User: The target is bacterial small ribosomal subunit protein uS15: MSLTAETKKEVFKKHNSKEADTGTAEGQIALFTAKIAEITEHLKANKKDLASQRALVLIVGRRRRLLKYLHSKDIERYRAIIKKLNLRK

The starting antibody Fv is: VH: EVQLVESGGGLVQPGGSLRLSCAASGFAFIEHSIHWVRQAPGKGLEWVASIRVYSGKTYYADSVKGRFTISADTSKNTAYLQMNSLRAEDTAVYYCARDEIILLDGIAFVLDYWGQGTLVTVSS VL: DIQMTQSPSSLSASVGDRVTITCRASQSIDRYLAWYQQKPGKAPKLLIYSASNLQSGVPSRFSGSRSGTDFTLTISSLQPEDFATYYCQQDYNTVWTFGQGTKVEIK

The two are predicted to dock like this:
Amino acid sequence: MSLTAETKKEVFKKHNSKEADTGTAEGQIALFTAKIAEITEHLKANKKDLASQRALVLIVGRRRRLLKYLHSKDIERYRAIIKKLNLRK
Amino acid sequence: EVQLVESGGGLVQPGGSLRLSCAASGFAFIEHSIHWVRQAPGKGLEWVASIRVYSGKTYYADSVKGRFTISADTSKNTAYLQMNSLRAEDTAVYYCARDEIILLDGIAFVLDYWGQGTLVTVSS
Amino acid sequence: DIQMTQSPSSLSASVGDRVTITCRASQSIDRYLAWYQQKPGKAPKLLIYSASNLQSGVPSRFSGSRSGTDFTLTISSLQPEDFATYYCQQDYNTVWTFGQGTKVEIK
Repeated sequence: MSLTAETKKEVFKKHNSKEADTGTAEGQIALFTAKIAEITEHLKANKKDLASQRALVLIVGRRRRLLKYLHSKDIERYRAIIKKLNLRK
Repeated sequence: EVQLVESGGGLVQPGGSLRLSCAASGFAFIEHSIHWVRQAPGKGLEWVASIRVYSGKTYYADSVKGRFTISADTSKNTAYLQMNSLRAEDTAVYYCARDEIILLDGIAFVLDYWGQGTLVTVSS
Repeated sequence: DIQMTQSPSSLSASVGDRVTITCRASQSIDRYLAWYQQKPGKAPKLLIYSASNLQSGVPSRFSGSRSGTDFTLTISSLQPEDFATYYCQQDYNTVWTFGQGTKVEIK
């Protein structure tokens, strides 16, 4: 199952309600969060899909690195996105 | 920290309705499924329903199909169980639980965090 | 629905005993079985996932195994804190089911 335009729009609304801007760290983190959710749901029905398992590991790593970058660059933006997306610290 | 807090339990007459809430915090709600699991007094665990938060897909045990509806509100990080046409046998403590994907040596989906439970009593 | 049949329904044991609990699935569920521990008045706690993998923070005296559709939880040397009810649960499909539980009591 791929990320739908409606789901992408809803994720951007939660983070960035009037913008379709994926150029910010926050926008990228939100897109990774939606993609993680999509791949996780796919794997629940397709537990032997090794390619999707590898993709999930990679995207989780990408989000973690971007969160680390934001944390080091601007702690208040980091705290805001963590709170908005309800992510683990 | 991950938290799940159930609310909305109480006493209701047979045929009545009740809505349970499961307020979630400390994790990316959209990434998970939320499950309801009930336990009648002195009895074992019975899985009731789940919702995949991302898509809104829902699944139900045969014992509750047509009477219970699970839903989720991502803006509030809250799942709900709407219980209609309640029967005496629905009397139980209702737990909400998060499933989590584990990617070590293959995959698994587990109920790694549970709420404290909320009691529903269906009695005349 | 996939039925999960636990045996025994209860057992009595002494501290230090080896305890074995069995769960049988009504059809093949591959390795998609978890074990939970529940103490009175508390929510269940995950012990084992994927039949044999120990959850983080769970003591190594707990182990799980699989032979076909038969799954076993073993406590190698029972401790006072292990007196509880144990449930197996299949996560093979989208409709999950629990076994009826096994109560482990002090002898």

Where does it sit?

Model: In the model, the heavy chain covers a helical surface including target Ala37, Glu41, Leu43 and Lys44, and reaches target Asn86 in a loop. The light chain meets target Lys47. Numbering is sequential along each chain. All structures and outcomes here are predictions, untested by experiment. Each candidate is compared with the parent, the best design so far.

User: What does heavy-chain Lys57Glu + light-chain Tyr32Lys do?

Model: Predicted binding is much weaker, and the antibody has no reliable placement. Heavy-chain Lys57 has no steady contact in the parent, but light-chain Tyr32 rests against target Lys47. Replacing that ring with a positive charge may cause repulsion.

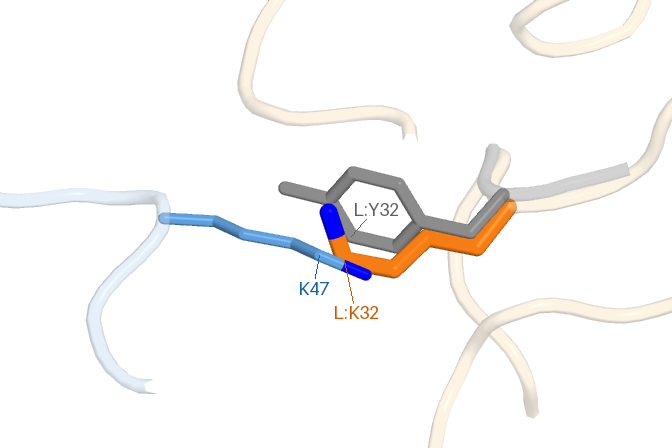
Light-chain Tyr32Lys overlaid on the parent's pose near target Lys47, with old side chains gray, new ones orange and target residues blue. Each close-up shows one of several predicted models, with close polar atoms joined by dashes; the discussion ignores those that don't recur across predictions.

User: And heavy-chain Phe109Leu + light-chain Tyr92Phe?

Model: Predicted affinity falls sharply, leaving the pose uncertain. Heavy-chain Phe109 lies against target Leu43, Lys44 and Lys47, a surface that leucine may cover less well. Light-chain Tyr92 bonds to target Lys47 through its backbone, so losing its hydroxyl is a less obvious explanation.

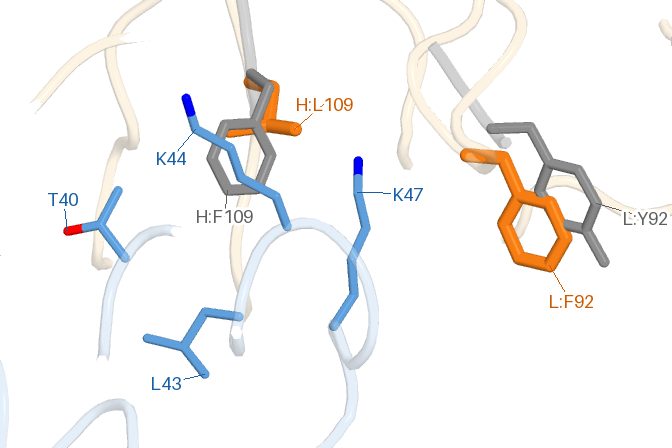
Heavy-chain Phe109Leu + light-chain Tyr92Phe with target Thr40, Leu43, Lys44 and Lys47.

User: What about heavy-chain Ile30Trp + Phe109Trp?

Model: The modelled interaction gets far weaker, with no dependable pose. Tryptophan may be too bulky where heavy-chain Ile30 touches target Ala37, where heavy-chain Phe109 meets target Leu43 and the lysines, or both.

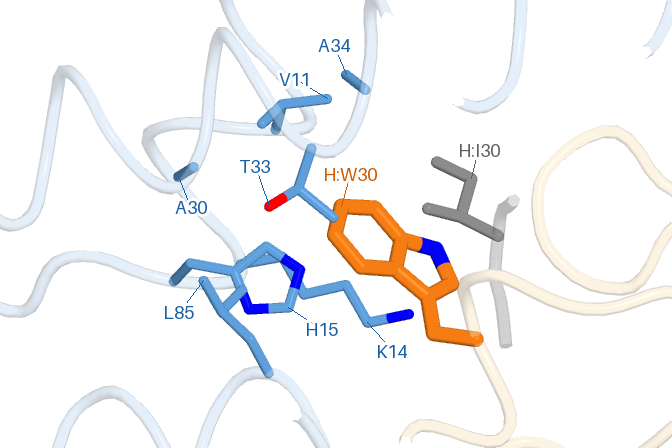
Heavy-chain Ile30Trp near target Val11, Thr33, Ala34 and Leu85.

User: How does heavy-chain Ala28Val + Ile107Val fare?

Model: Predicted affinity rises, and this becomes the parent. Heavy-chain Val28 trades a backbone hydrogen bond with target Asn86 for contact with target Leu87, plausibly a good partner for a larger nonpolar side chain. Heavy-chain Val107 still reaches target Leu43, Lys47 and Gln53. The pose shifts, moving heavy-chain Ile30 from target Ala37 toward Asn86, so neither mutation can be credited alone.

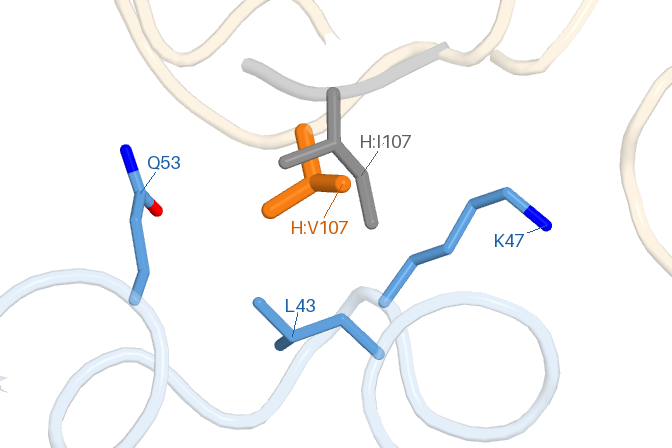
Heavy-chain Ile107Val with target Leu43, Lys47 and Gln53.

User: What happens with heavy-chain Ile101Phe + Phe109Tyr?

Model: This is expected to reduce affinity greatly, and no pose is trustworthy. Heavy-chain Ile101 only grazes target Thr40, Leu43 and Leu56, but that need not mean a ring fits. Tyrosine at heavy-chain 109 may also push a hydroxyl into the snug contact around target Leu43.

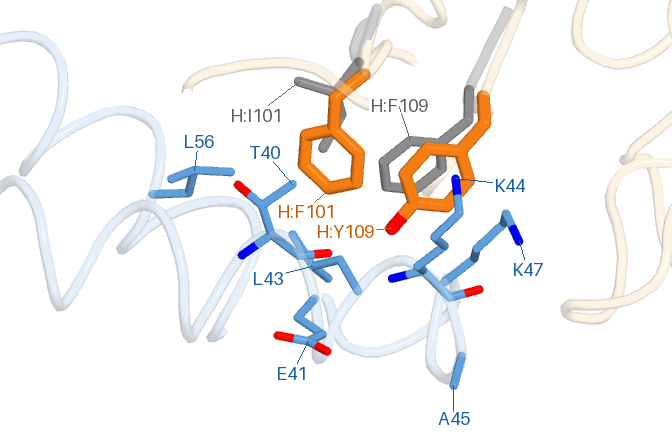
Heavy-chain Ile101Phe + Phe109Tyr overlaid on the parent's pose near target Thr40, Leu43, Lys44 and Leu56.

User: And heavy-chain Tyr54Met + Asp99Gly?

Model: Predicted binding is far weaker, without a settled pose. Glycine cannot form heavy-chain Asp99's salt bridge with target Lys44, and methionine lacks the flat ring that heavy-chain Tyr54 lays over target Ala34 and Ala37. Either loss could matter.

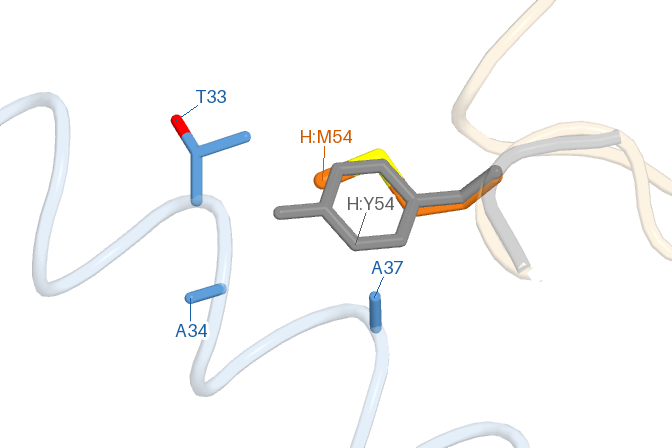
Heavy-chain Tyr54Met overlaid on the parent's pose near target Thr33, Ala34 and Ala37.

User: What about heavy-chain Gly106Ser + light-chain Asp91Ala?

Model: Predicted affinity drops steeply, and the placement becomes unreliable. In the parent, heavy-chain Gly106 bonds to target Gln53 and light-chain Asp91 to target Lys47, both through their backbones. Serine may alter the loop's shape, while alanine removes a negative charge near the lysine.

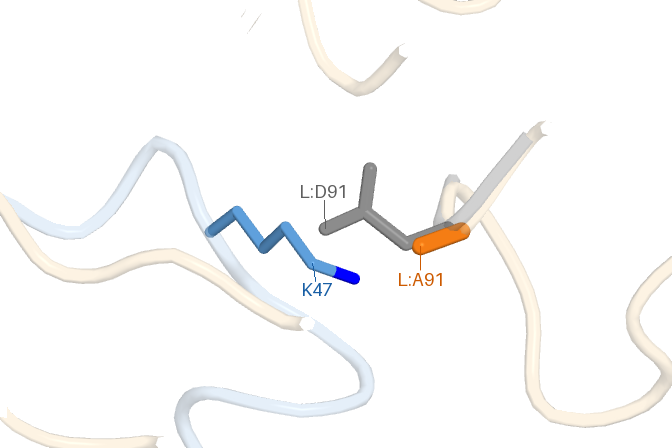
Light-chain Asp91Ala overlaid on the parent's pose near target Lys47.

User: How about heavy-chain Ile30Asn + Ile101Asn?

Model: The modelled interaction gets much weaker, and the model cannot settle on a pose. Heavy-chain Ile30 touches target Asn86 and Leu87, and heavy-chain Ile101 lies near target Leu43 and Leu56. Polar amides probably suit these leucine neighbours poorly.

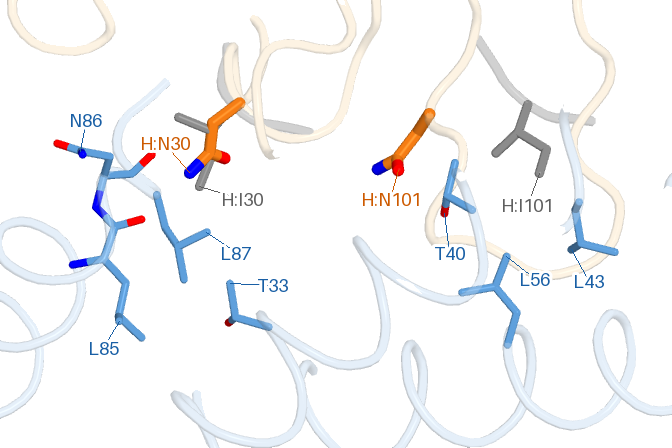
Heavy-chain Ile30Asn + Ile101Asn overlaid on the parent's pose near target Leu43, Leu56, Asn86 and Leu87.

User: What does heavy-chain Ile30Tyr + Tyr59Arg do?

Model: Predicted binding is stronger, so both mutations carry forward. The pose shifts, and heavy-chain residue 30 leaves target Asn86 and Leu87 for the nonpolar Val11 and Ala37. The backbones of heavy-chain Ala24, Gly26 and Phe27 gain hydrogen bonds to target Asn86, which may explain the gain. Heavy-chain Tyr59 brushes target Glu41 in the parent, while arginine makes no steady contact.

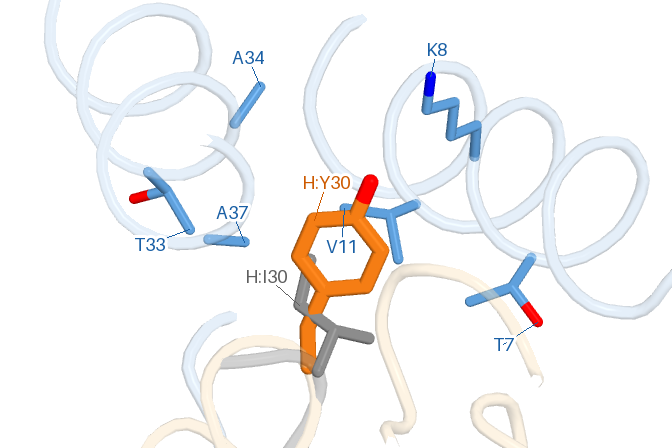
Heavy-chain Ile30Tyr near target Val11, Thr33 and Ala37, with the earlier binder overlaid on the new pose.

User: And heavy-chain Glu31Gln + Val53Gly?

Model: Predicted affinity falls a long way. Heavy-chain Glu31 lies against target Ile36 and Ala37 and forms a salt bridge with target Arg63. In a different pose, the neutral glutamine instead bonds to the backbone of target Ala30 and touches target Thr33 and Leu85. Heavy-chain 53 has no steady contact either way, making the lost charge the likelier cause.

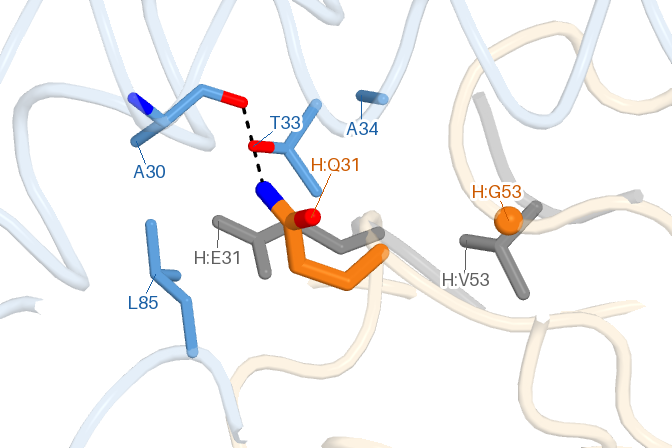
Heavy-chain Glu31Gln + Val53Gly near target Ala30, Thr33 and Leu85, with the earlier binder overlaid on the new pose.

User: What about heavy-chain Tyr30Ile + Val53Gly?

Model: This is expected to enhance affinity, and it becomes the parent. The restored heavy-chain Ile30 gives up target Val11 and sits against target Thr33 and Ala37. Heavy-chain Gly53 just brushes target Glu41, while neighbouring heavy-chain Tyr54 gains contact with target Ala34 and a backbone hydrogen bond to Glu41. Glycine may let that loop settle closer. Its presence here also points to Glu31Gln as the previous candidate's problem.

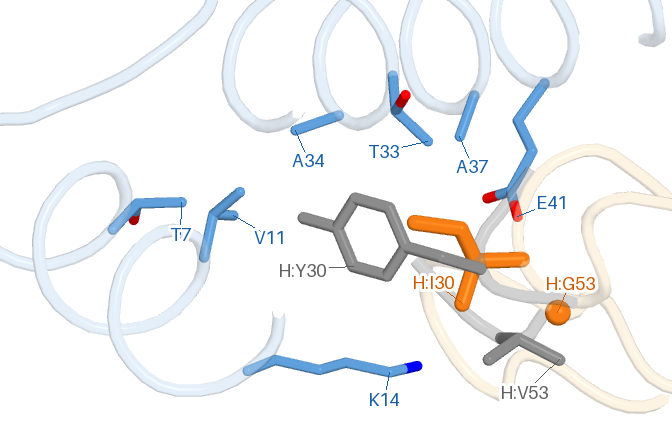
Heavy-chain Tyr30Ile + Val53Gly with target Val11, Thr33, Ala37 and Glu41.

User: How does heavy-chain Glu31Gln + Gly56Gln fare?

Model: Predicted binding is much weaker, with the pose unresolved. Heavy-chain Glu31 again loses the charge that pairs with target Arg63. Heavy-chain Gly56 has no steady contact, though replacing it could strain its loop.

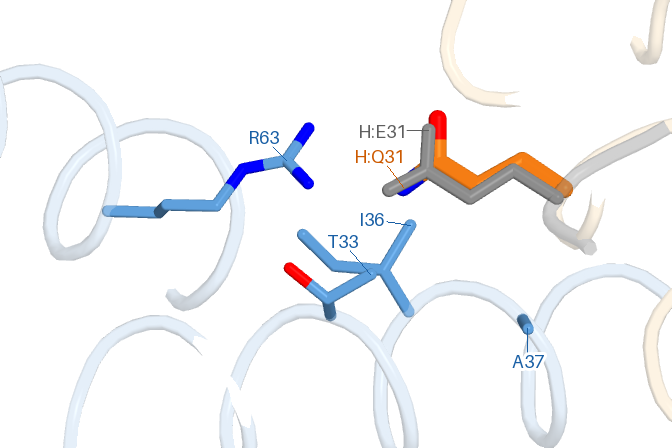
Heavy-chain Glu31Gln overlaid on the parent's pose near target Ile36, Ala37 and Arg63.

User: And heavy-chain Tyr54Glu + light-chain Asp30Tyr?

Model: The modelled interaction gets far weaker, and no convincing pose emerges. Heavy-chain Tyr54 covers target Ala34, Ala37, Glu38 and Glu41, so glutamate would put a negative charge beside acidic residues. Light-chain Asp30Tyr also removes a salt bridge with target Lys48.

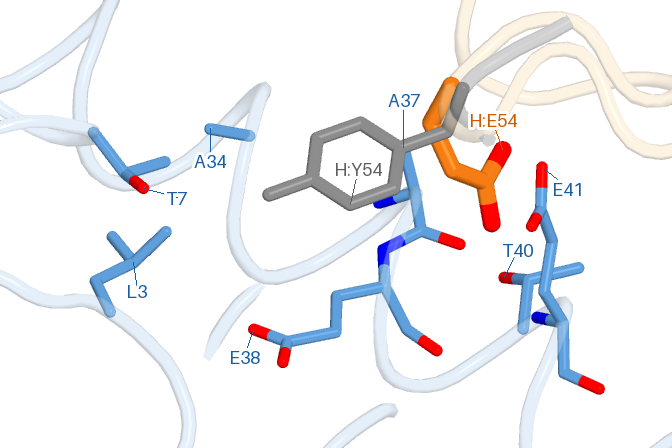
Heavy-chain Tyr54Glu overlaid on the parent's pose near target Ala34, Ala37, Glu38 and Glu41.

User: What happens with heavy-chain Tyr54His + light-chain Asp30Asn?

Model: Predicted affinity falls heavily. Heavy-chain His54 keeps only target Ala37, and light-chain Asn30 loses target Lys48. As the pose shifts, light-chain Tyr92 also loses its bond to target Lys47. The tyrosine's broad ring, the aspartate's charge or both seem to matter.

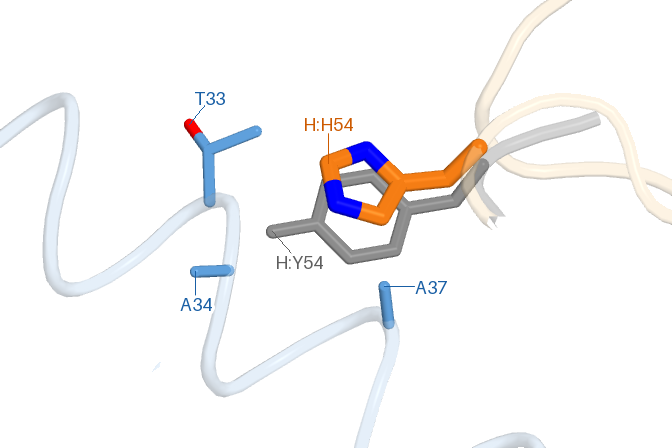
Heavy-chain Tyr54His near target Thr33, Ala34 and Ala37, with the earlier binder overlaid on the new pose.

User: What about light-chain Tyr32Gly + Asn93Arg?

Model: A large reduction in affinity is expected, and the placement is doubtful. Glycine removes the ring resting on target Lys47. Light-chain Asn93 grazes that same lysine, which an arginine might repel.

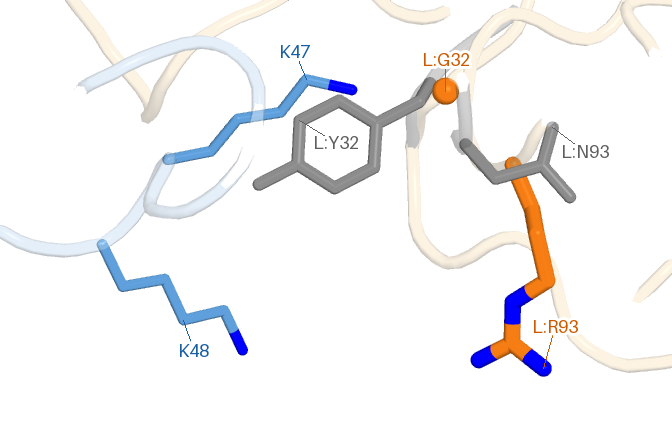
Light-chain Tyr32Gly + Asn93Arg overlaid on the parent's pose near target Lys47 and Lys48.

User: And heavy-chain Gly26Ser + Ser33Gly?

Model: The modelled interaction gets weaker. Heavy-chain Ser26 only skims target Asn86, Arg88 and Lys89, losing glycine's backbone hydrogen bond to Asn86. Heavy-chain Ala24 loses its bond there too, although heavy-chain Val28 gains one, suggesting a rearranged loop. Heavy-chain Ser33Gly removes a light touch on target Lys44.

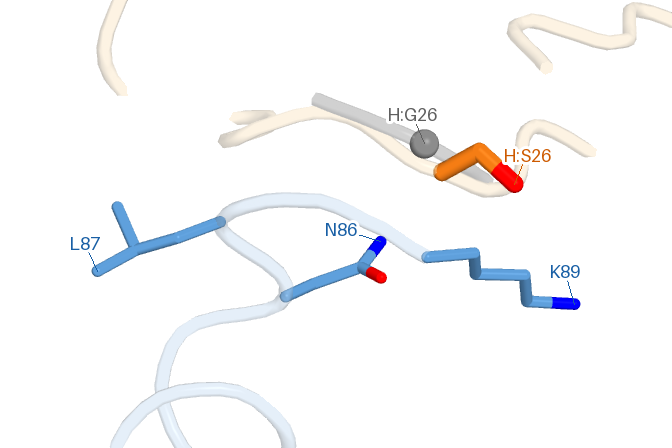
Heavy-chain Gly26Ser with target Asn86, Leu87 and Lys89.

User: How about heavy-chain Phe27Leu + Asp99Glu?

Model: Predicted binding is far weaker. Heavy-chain Glu99 keeps the salt bridge with target Lys44, but heavy-chain Leu27 loses the backbone hydrogen bonds to target Asn86, and heavy-chain Asn77 loses its bond there too. The phenylalanine may hold the loop in shape, though the longer acid could also contribute.

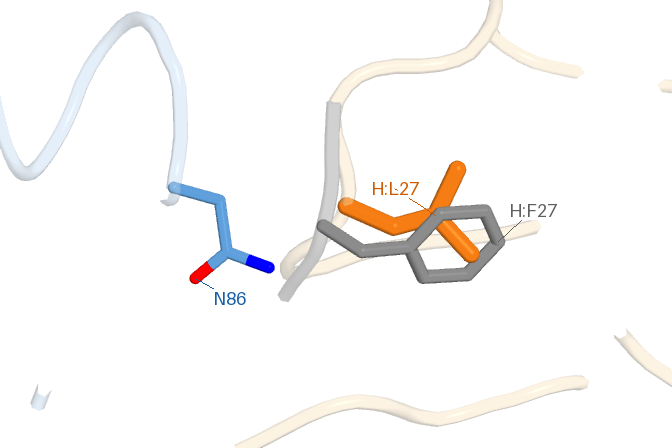
Heavy-chain Phe27Leu near target Asn86, with the earlier binder overlaid on the new pose.

User: What does heavy-chain Ile30Asn + light-chain Tyr32Arg do?

Model: Predicted affinity falls sharply. Heavy-chain Asn30 loses target Thr33 and scarcely reaches Ala37. Light-chain Arg32 still touches target Lys47 but brings like charges together, which is probably unfavorable. Heavy-chain Arg52 gains a salt bridge with target Glu41, while heavy-chain Tyr54 and Ser55 lose backbone bonds to it.

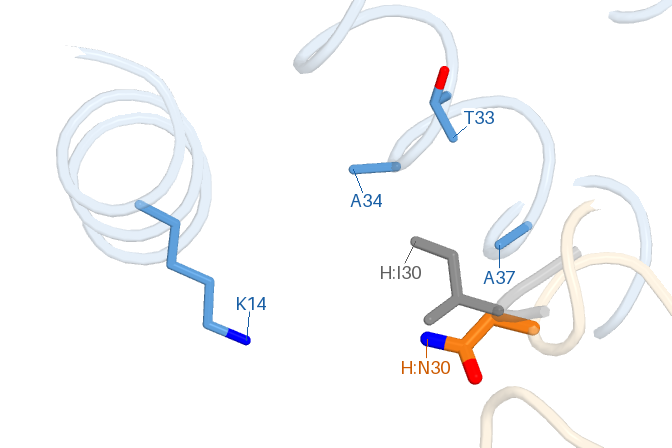
Heavy-chain Ile30Asn with target Lys14, Thr33, Ala34 and Ala37.

User: Which design is best overall?

Model: The one carrying heavy-chain Ala28Val + Val53Gly + Tyr59Arg + Ile107Val. Its predicted binding is much stronger than the start's, and its interface is confidently modelled.

Its sequence is: VH: EVQLVESGGGLVQPGGSLRLSCAASGFVFIEHSIHWVRQAPGKGLEWVASIRGYSGKTRYADSVKGRFTISADTSKNTAYLQMNSLRAEDTAVYYCARDEIILLDGVAFVLDYWGQGTLVTVSS VL: DIQMTQSPSSLSASVGDRVTITCRASQSIDRYLAWYQQKPGKAPKLLIYSASNLQSGVPSRFSGSRSGTDFTLTISSLQPEDFATYYCQQDYNTVWTFGQGTKVEIK

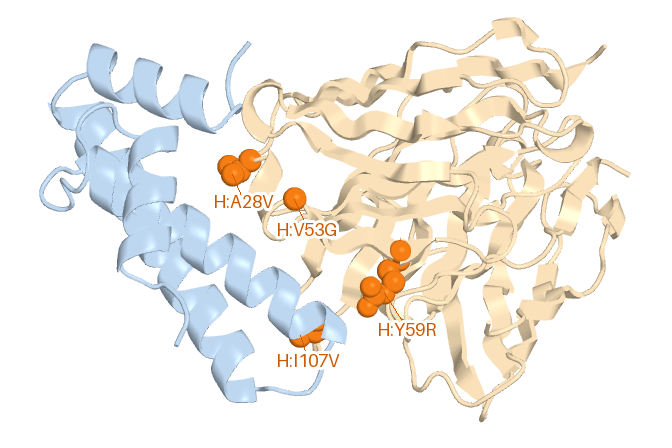
The final complex, with the target pale blue, the binder pale orange and side chains that differ from the start as orange spheres.

User: What does this target want from a binder?

Model: Because the mutations come in pairs, preferences at single positions are inferences. The predictions favor moderately sized nonpolar side chains around target Leu43: heavy-chain Ile101, Val107 and Phe109, with Leu103 against target Leu56. Along the helix, they favor heavy-chain Tyr54 over target Ala34 to Glu41, with glycine just before it, and isoleucine or tyrosine at heavy-chain 30, near target Ala37.

They also favor acids facing the target's positive charges: heavy-chain Glu31 for Arg63, heavy-chain Asp99 for Lys44 and light-chain Asp30 for Lys48. Target Lys47 is held by light-chain Tyr32's ring and the backbones of light-chain Asp91 and Tyr92. Target Asn86 takes backbone hydrogen bonds from heavy-chain Ala24, Gly26 and Phe27, while heavy-chain Val28 covers target Leu85 and Leu87.

The predictions argue against neutralizing those acids, placing positive charges beside target Lys47, putting asparagine at heavy-chain 30 or 101, replacing heavy-chain Tyr54 or Phe109, and disturbing the loop that holds target Asn86.